Biochemist: The target is a SiaC family regulatory phosphoprotein domain-containing protein from Desulfosporosinus, and the binder is a 64-residue minibinder.

Target sequence: MERLFIKESKSTPLVDFDSDKGLLVLKGQSYPEDPFAFFKPIIEWVKEYLASNPKTVSLEFTLTYINTSSSKCIMMLLDILEESFDKGLTIDLKWFCNEENEYEQECAQEFQEDYTFPFEIVLV

Starting binder: LNLDMTPEETIDLFKSMQVILFGIRKSGVLSKREYAILYEAYSPVEDELNDYVHEQRAKEEAAQ

Predicted starting complex, target first:
Amino acid sequence: MERLFIKESKSTPLVDFDSDKGLLVLKGQSYPEDPFAFFKPIIEWVKEYLASNPKTVSLEFTLTYINTSSSKCIMMLLDILEESFDKGLTIDLKWFCNEENEYEQECAQEFQEDYTFPFEIVLV
Amino acid sequence: LNLDMTPEETIDLFKSMQVILFGIRKSGVLSKREYAILYEAYSPVEDELNDYVHEQRAKEEAAQ
Repeated sequence: MERLFIKESKSTPLVDFDSDKGLLVLKGQSYPEDPFAFFKPIIEWVKEYLASNPKTVSLEFTLTYINTSSSKCIMMLLDILEESFDKGLTIDLKWFCNEENEYEQECAQEFQEDYTFPFEIVLV
Repeated sequence: LNLDMTPEETIDLFKSMQVILFGIRKSGVLSKREYAILYEAYSPVEDELNDYVHEQRAKEEAAQ
């Protein structure tokens, strides 16, 4: 598939989804003015990627603030990955959090509680 | 809407408010229905203040 790249802004994360590496990266903050418009192509890309039956997928998240509307969209994304994990896809997610930042750690923990695929909170 | 807070201070406030919400959810002191009411009340307030942050940053860019 073609790589999905969206540059970081103050209100939207860097998106770097690389099917050749099997590596999906989100980095930064997320409070877009139109969360559905921002996340729709991201979710559609992942659906298409998983329909190609990759053997392994790695995700790396470094998210310093996520508003509630973005959290709902990210959960839609992770729900799709959980479904593929249940079908035998090898998935790992590393969610990087500043070790001194309570929000980042607790936010990542909120997501971690909802999923069964390998999901590691990495303190940095 | 006009706040006496910078965009960064506004974002930091919402990080703190979300940590409080996470703690309330984990404590179990609210039923699922009660927590959903709280969450539904919070979310549009966060959206309005995210819009405030967007407006303030747009003003800063126009002033440069």

Both the structures and the shifts in binding discussed here are computed; none has been measured. The first mutation is R to Q at position 57, in the binder's helix 2. What does R57 touch, and what follows?

Structural biologist: In the starting design, R57 lies against K10 of the target and hydrogen-bonds to target Y31. With Q there, predicted affinity rises, so Q57 enters the baseline. The listed contacts are unchanged: Q57 still reaches K10 and Y31. A likely reason is charge, since R and the target's K10 are both positive and Q is neutral.

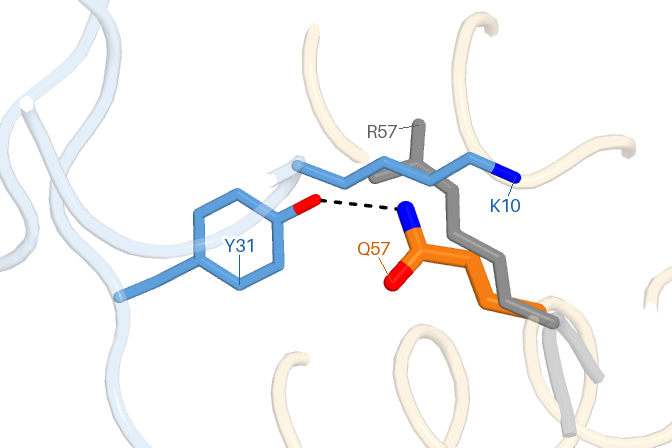
Close-up of R57Q beside target residues K10 and Y31, with the old side chain in gray, the new one in orange and the target's residues in blue. Dashes in these pictures mark polar contacts in a single prediction; the text goes by what most predictions agree on, which may be fewer bonds.

Biochemist: The next round stays at that position: Q to H at position 57. Q57 rests on target K10 and hydrogen-bonds to target Y31. How does H compare?

Structural biologist: It ranks worse than the baseline, so Q57 stays. H57 makes the same two contacts, and the binder's E60 even gains a salt bridge with target K10, so the contacts don't explain the drop. One possibility is that H can carry some positive charge, which would be unwelcome beside K10.

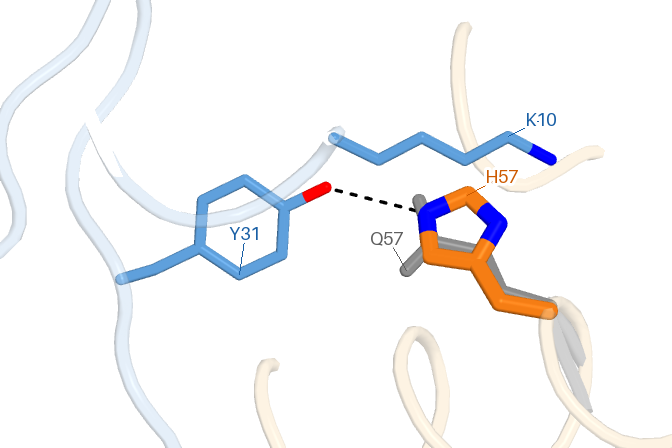
Close-up of Q57H with target residues K10 and Y31.

Biochemist: Now three mutations together: K to E at position 15 and R to H at position 25, both in helix 1, and E to D at position 46 in helix 2. In the baseline, K15 packs against target Y65 and Y103, and R25 forms salt bridges with target E110 and E113. E46 hydrogen-bonds to target Y65 and to both the side chain and backbone of T68, while resting on N67.

Structural biologist: In silico the trio is level with the baseline, which is kept. E15 still covers Y65 and Y103, H25 hydrogen-bonds to E110 alone, and D46 holds T68 but loses Y65 and N67. D is shorter than E, which probably explains the reduced reach. Elsewhere, N50 gives up its bonds to Y65 and N67 for one to the backbone of Y31. Gains and losses may cancel, but the round can't separate them.

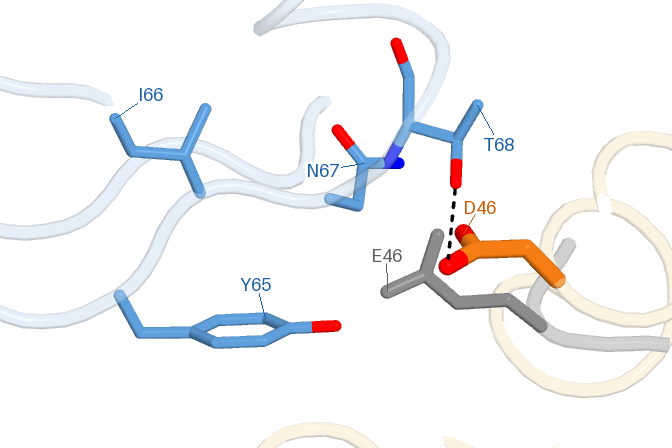
Close-up of E46D with target residues Y65, I66, N67 and T68.

Biochemist: Next, a single mutation in helix 2: Y to N at position 42. Y42 packs on the target's T68. What does N do?

Structural biologist: Predicted affinity falls sharply, and Y42 remains in the baseline. N42 has no lasting contact with the target. Nearby, S43 loses its hydrogen bond to T68, and Q18 loses the one to the backbone of I66. N is smaller and lacks the aromatic ring, so it probably can't cover T68 as Y does.

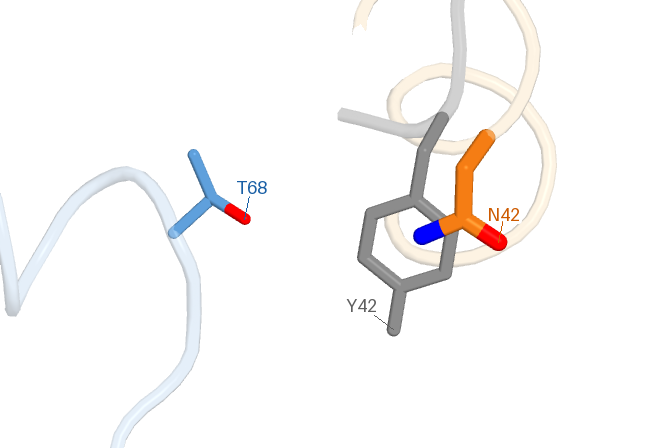
Close-up of Y42N with target residue T68.

Biochemist: Three more at once: F to L at position 14, R to S at position 25 and Y to Q at position 39. F14 packs on target Y65, R25 bridges target E110 and E113, and Y39 packs on target T68.

Structural biologist: The combination is computed to be strongly unfavorable, and none of it is kept. The binder shifts on the target. L14 loses hold of Y65, S25 and Q39 each make only slight contact with K72, and I11 no longer reaches Y31 or Y65. Losing the charge at position 25 may contribute, because S can't pair with the target's acids, but three mutations moved together and no single one can be blamed.

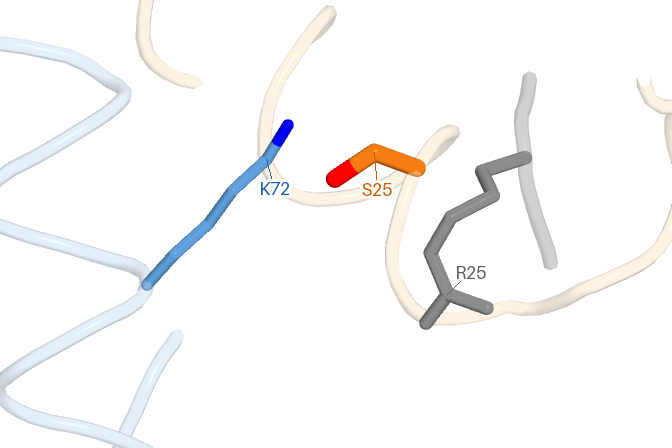
Close-up of R25S beside target residue K72, with the old binder laid onto the new pose.

Biochemist: Back to one mutation: V to F at position 53, in helix 2. V53 packs on target Y31. Does a larger aromatic side chain suit that spot?

Structural biologist: It underperforms the baseline in silico, so V53 stays. F53 finds no stable partner on the target. Around it, N50 trades its bonds to Y65 and N67 for bonds to the backbone of Y31 and P32, and E46 loses its bond to Y65. The likely problem is size, with F too bulky for the space V occupies.

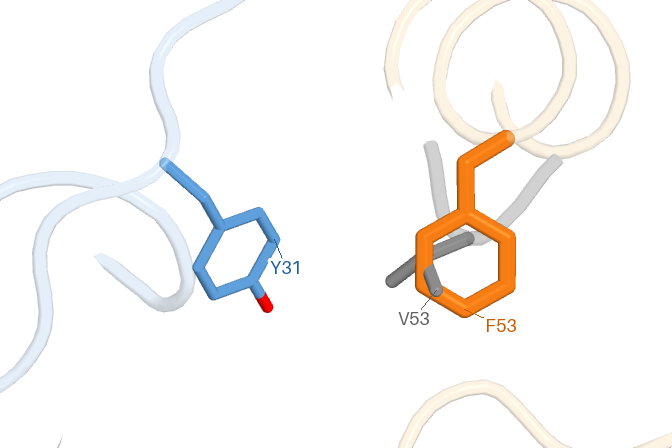
Close-up of V53F with target residue Y31.

Biochemist: This round changes V to P at position 19, F to W at position 22 and D to E at position 47. V19 packs on target E102 and Y103, F22 lies against target E106, C107 and E110, and D47 only grazes target S69.

Structural biologist: Together they are predicted to diminish binding, and the baseline is unchanged. P19 keeps Y103 but not E102, W22 keeps F22's contacts and adds Y103, and E47 touches nothing steadily. In helix 2, Y42 and S43 both lose T68. Proline fits poorly inside a helix, so P19 is a plausible culprit, though the round doesn't isolate it.

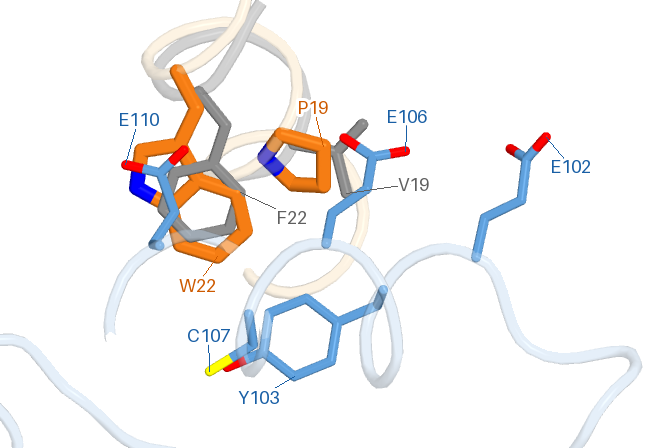
Close-up of F22W and V19P with target residues E102, Y103, E106, C107 and E110.

Biochemist: Three mutations in helix 2 now: E to V at position 46, V to F at position 53 and H to Y at position 54. E46 bonds to target Y65 and T68, and V53 packs on target Y31. H54 hydrogen-bonds to the backbone of Y31 and rests on Y31 and E33.

Structural biologist: This set ranks far worse, and the baseline keeps all three original residues. The prediction no longer settles on a reliable binding arrangement, so there are no new contacts to interpret. V46 can't make the hydrogen bonds E46 makes, which may matter, but the share of each mutation is unknown.

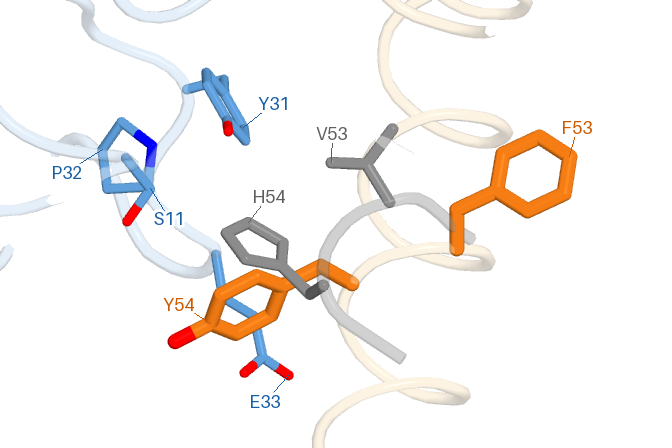
Close-up of H54Y and V53F with target residues S11, Y31, P32 and E33.

Biochemist: Position 25 again, alone this time: R to W. R25 holds salt bridges with the target's E110 and E113. What happens with a large aromatic there?

Structural biologist: Predicted affinity drops by a large margin, and R25 stays. The binder shifts so that W25 packs on target K72 and M75, while I11 and F14 lose their contacts with Y31 and Y65 at the other end of helix 1. W carries no charge to pair with E110 and E113, which is the likeliest reason the old arrangement gives way.

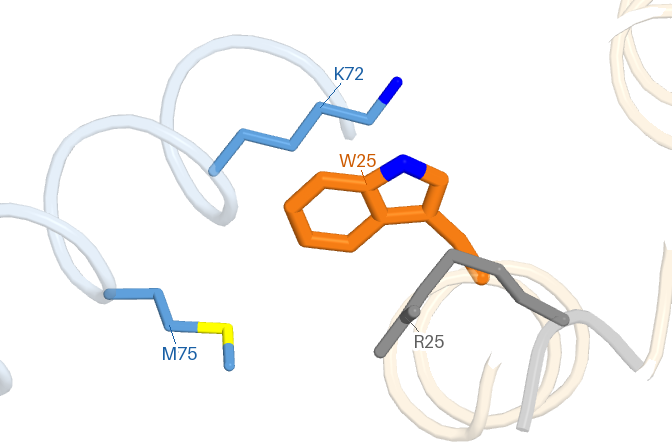
Close-up of R25W beside target residues K72 and M75, with the old binder laid onto the new pose.

Biochemist: Another helix 1 trio: F to H at position 14, Q to R at position 18 and K to A at position 26. F14 packs on target Y65. Q18 hydrogen-bonds to the backbone of I66 and packs on Y103, both in the target. K26 forms a salt bridge with target E106.

Structural biologist: The three together are computed to be highly unfavorable, and the baseline stands. H14 and R18 keep the contacts of the residues they replace, but A26 has no firm contact at all. Y42 and S43 also lose T68. A small, uncharged A can't pair with E106, so that loss probably hurts, but the other two mutations aren't cleared.

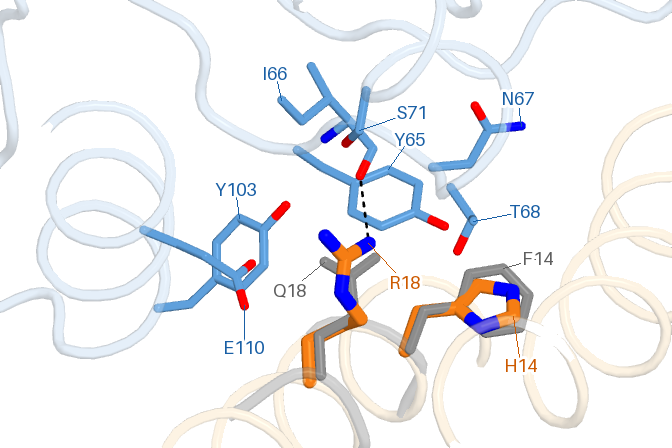
Close-up of Q18R and F14H with target residues Y65, I66, N67, T68, S71, Y103 and E110.

Biochemist: Next is K to D at position 15 by itself. K15 spans target Y65 and Y103. E at this position was part of an earlier trio, so how does D fare?

Structural biologist: It ranks far below the baseline, and K15 is retained. D15 still packs on Y103 but no longer on Y65. R25 also loses its bridge to E113, and Y42 and S43 let go of T68. Negative charge alone is a weak explanation, because the trio with E15 broke even. E15 kept both tyrosine contacts, so the shorter reach of D is the better guess.

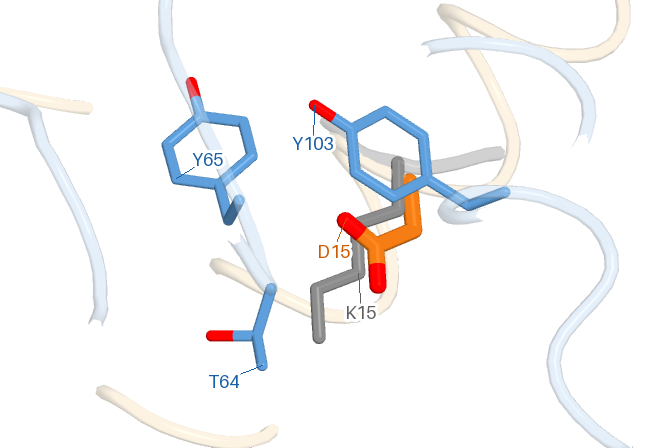
Close-up of K15D with target residues T64, Y65 and Y103.

Biochemist: Three together again: F to I at position 14, Q to K at position 18 and E to L at position 46. F14 packs on target Y65, Q18 bonds to the backbone of target I66 and packs on Y103, and E46 bonds to target Y65 and T68.

Structural biologist: Predicted affinity falls, so nothing is carried forward. I14 still packs on Y65, and K18 keeps Y103 but loses the bond to I66. L46 has no stable contact, and Y39, Y42 and S43 all lose T68. L can't hydrogen-bond through its side chain, so it is a poor stand-in for E46, though the three effects remain mixed.

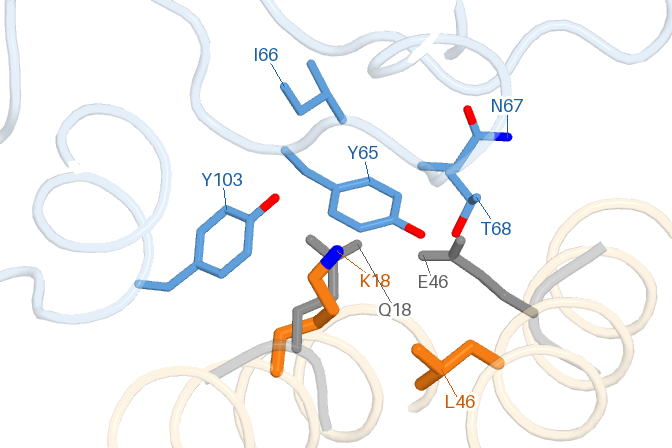
Close-up of Q18K and E46L with target residues Y65, I66, N67, T68 and Y103.

Biochemist: This round has K to R at position 26, N to L at position 50 and D to R at position 51. K26 bridges target E106, N50 hydrogen-bonds to target Y65 and N67, and D51 has no steady contact with the target.

Structural biologist: The trio outperforms the baseline in silico, and all three join Q57 in a new one. R26 forms salt bridges with E106, E110 and E113 and a hydrogen bond to the backbone of E106. L50 swaps its hydrogen bonds for packing on Y31 and N67, while R51 still touches nothing. The wider charge pairing of R26 is an attractive explanation, but the round doesn't show which mutation brings the gain.

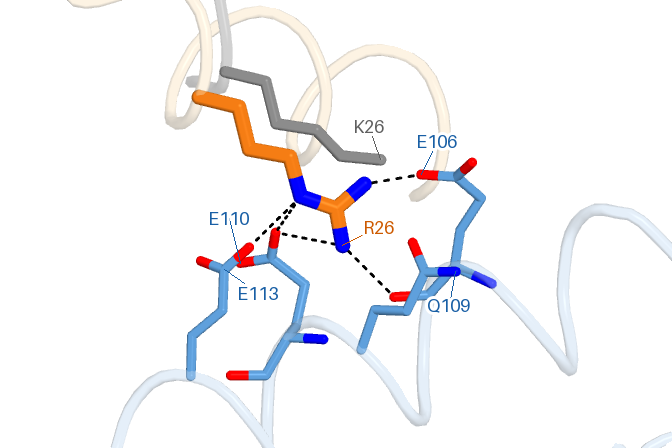
Close-up of K26R with target residues E106, Q109, E110 and E113.

Biochemist: On that new baseline, the mutations are L to I at position 13, V to L at position 19 and A to N at position 36. V19 packs on target E102, Y103 and E106. The other two residues don't contact the target.

Structural biologist: Predicted binding holds level, and the baseline isn't replaced. L19 covers the same three residues as V19, and I13 and N36 stay clear of the target. V and L are both nonpolar and not far apart in size, which fits the flat result.

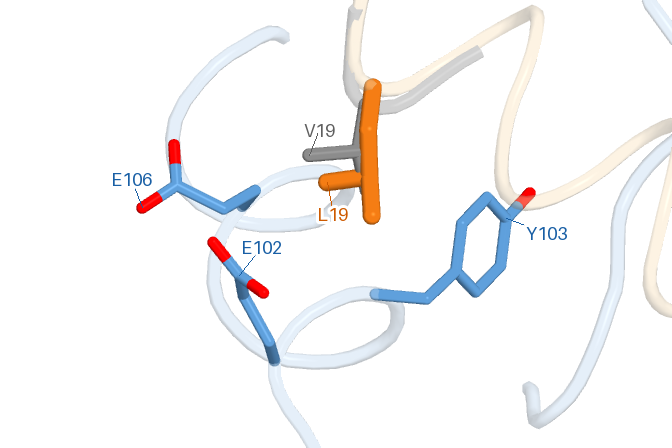
Close-up of V19L with target residues E102, Y103 and E106.

Biochemist: Then V to L at position 19 is tested alone, against the same contacts with target E102, Y103 and E106. Does isolating it change the picture?

Structural biologist: No, it's again a tie with the baseline, which keeps V19. L19 packs on the same three residues, and R26 picks up a hydrogen bond to target Q109 without visible benefit. Either nonpolar side chain seems to serve here.

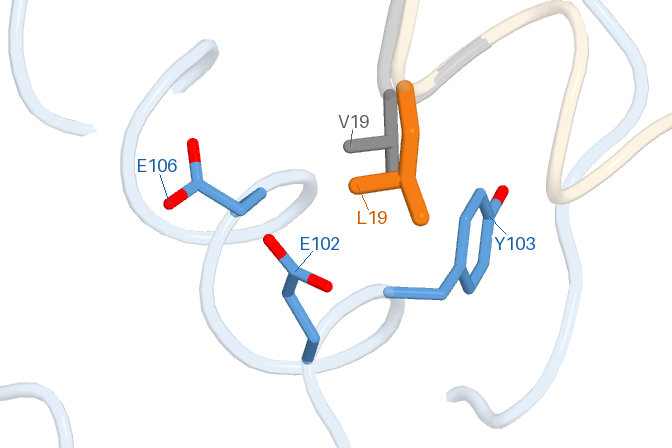
Close-up of V19L, tested alone, with target residues E102, Y103 and E106.

Biochemist: E to D at position 46 also returns alone. In this baseline, E46 hydrogen-bonds to target Y65 and to the side chain and backbone of T68, and it packs on N67 and T68.

Structural biologist: This time the mutation is predicted to diminish binding greatly, so E46 stays. D46 keeps T68 but loses Y65 and N67, and neighboring D47 loses its hydrogen bond to S69. The charge is the same, so the shorter side chain is the likely cause. The earlier trio containing D46 broke even on a different baseline, so the cost seems to depend on the surroundings.

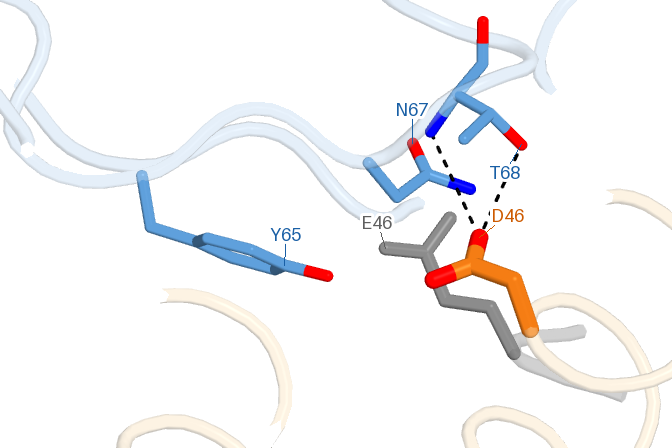
Close-up of E46D, tested alone, with target residues Y65, N67 and T68.

Biochemist: Next, H to I at position 54. H54 hydrogen-bonds to the backbone of target Y31 and packs on Y31, P32 and E33.

Structural biologist: There's no real difference in predicted affinity, and H54 is kept. I54 gives up the hydrogen bond and the contacts with P32 and E33, but it packs on S11 and Y31, and L50 now also reaches Y65. Nonpolar packing may make up for the lost polar contact.

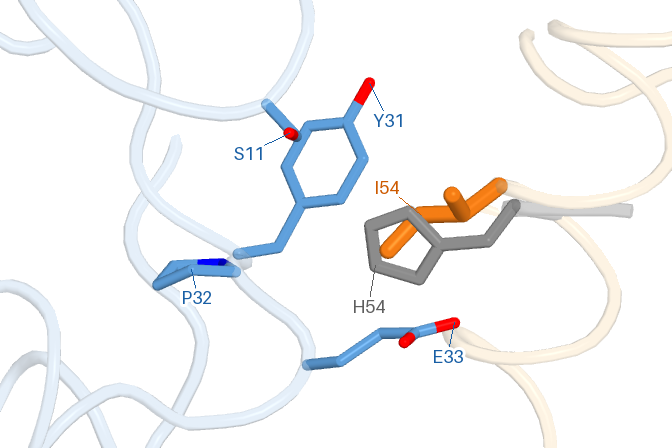
Close-up of H54I with target residues S11, Y31, P32 and E33.

Biochemist: Now L to I at position 13, F to L at position 14 and K to R at position 15. L13 is off the interface, F14 packs on target Y65, and K15 packs on target Y65 and Y103.

Structural biologist: The set ranks about even with the baseline, which stays in place. L14 holds on to Y65 here. R15 keeps both tyrosines and adds hydrogen bonds to Q29 and to the backbone of T64. Against that, E40 loses its salt bridge with K72, and Y42 loses T68. Position 15 seems to accept another long, positive side chain, although gains and losses may be offsetting each other.

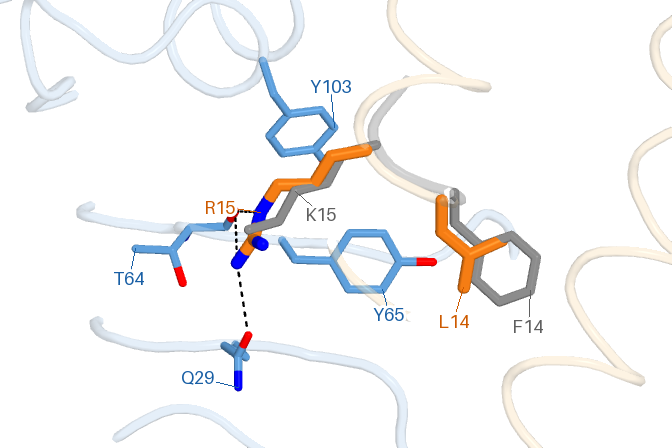
Close-up of K15R and F14L with target residues Q29, T64, Y65 and Y103.

Biochemist: One more trio: V to L at position 19, F to P at position 22 and E to S at position 46. V19 packs on target E102, Y103 and E106, F22 on target E106, C107 and E110, and E46 bonds to target Y65 and T68.

Structural biologist: Predicted affinity collapses, and the baseline is untouched. No dependable binding arrangement emerges, so new contacts can't be read. L19 was harmless alone, which points suspicion at P22, a poor fit within a helix, and at S46, which is short and uncharged. The round can't divide the blame between them.

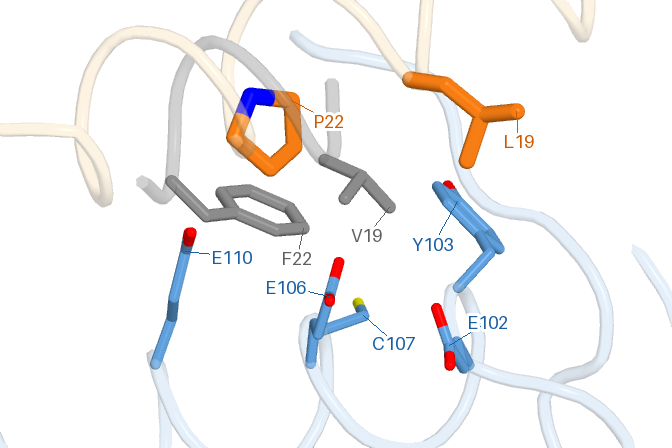
Close-up of F22P and V19L with target residues E102, Y103, E106, C107 and E110.

Biochemist: So which design finishes on top?

Structural biologist: The baseline set by the round with R26, L50 and R51, which also carries Q57. It ranks far better than the starting design, by prediction only.

Final design: LNLDMTPEETIDLFKSMQVILFGIRRSGVLSKREYAILYEAYSPVEDELLRYVHEQQAKEEAAQ

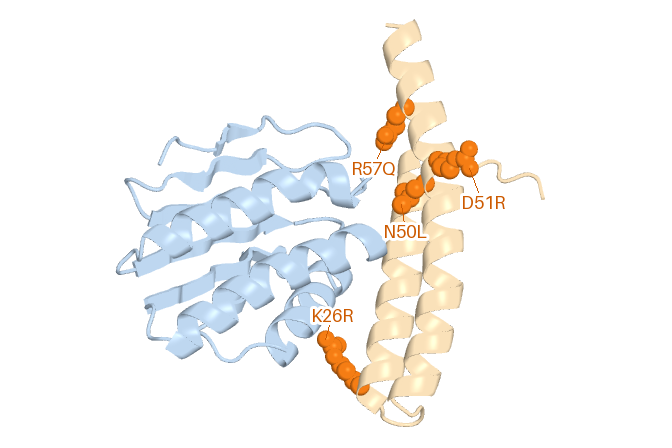
The whole final complex, with the target in pale blue, the binder in pale orange and the side chains that differ from the start as orange spheres.

Biochemist: What, then, does this target want from a binder?

Structural biologist: The predictions favor positive charge on helix 1 facing the target's acidic stretch, E106, E110, E113 and D114. R25 and R26 fill that role. W at 25 is strongly disfavored, and the sets containing S25 or A26 also do badly, though H25 passed in a mixed set.

Near target Y65 and Y103, position 15 wants a side chain long enough to span both. K serves, R and E passed in mixed sets, and D fails alone. Position 14 wants a nonpolar residue on Y65. F is the safe choice, while L gave mixed results. Position 19 takes V or L equally, and F22 is best left alone. Proline appears only in losing sets, so it's wise to keep it out of the helix.

On helix 2, Y42 should stay aromatic to cover target T68. E46 should keep both its charge and its length to reach Y65 and T68. V, L and S there appear only in losing sets, and D costs heavily in the final setting.

Around target Y31, V53 should stay small, and position 54 accepts H or I. L50 packs well there but was never tested alone. Beside target K10, neutral Q57 is preferred over R or H.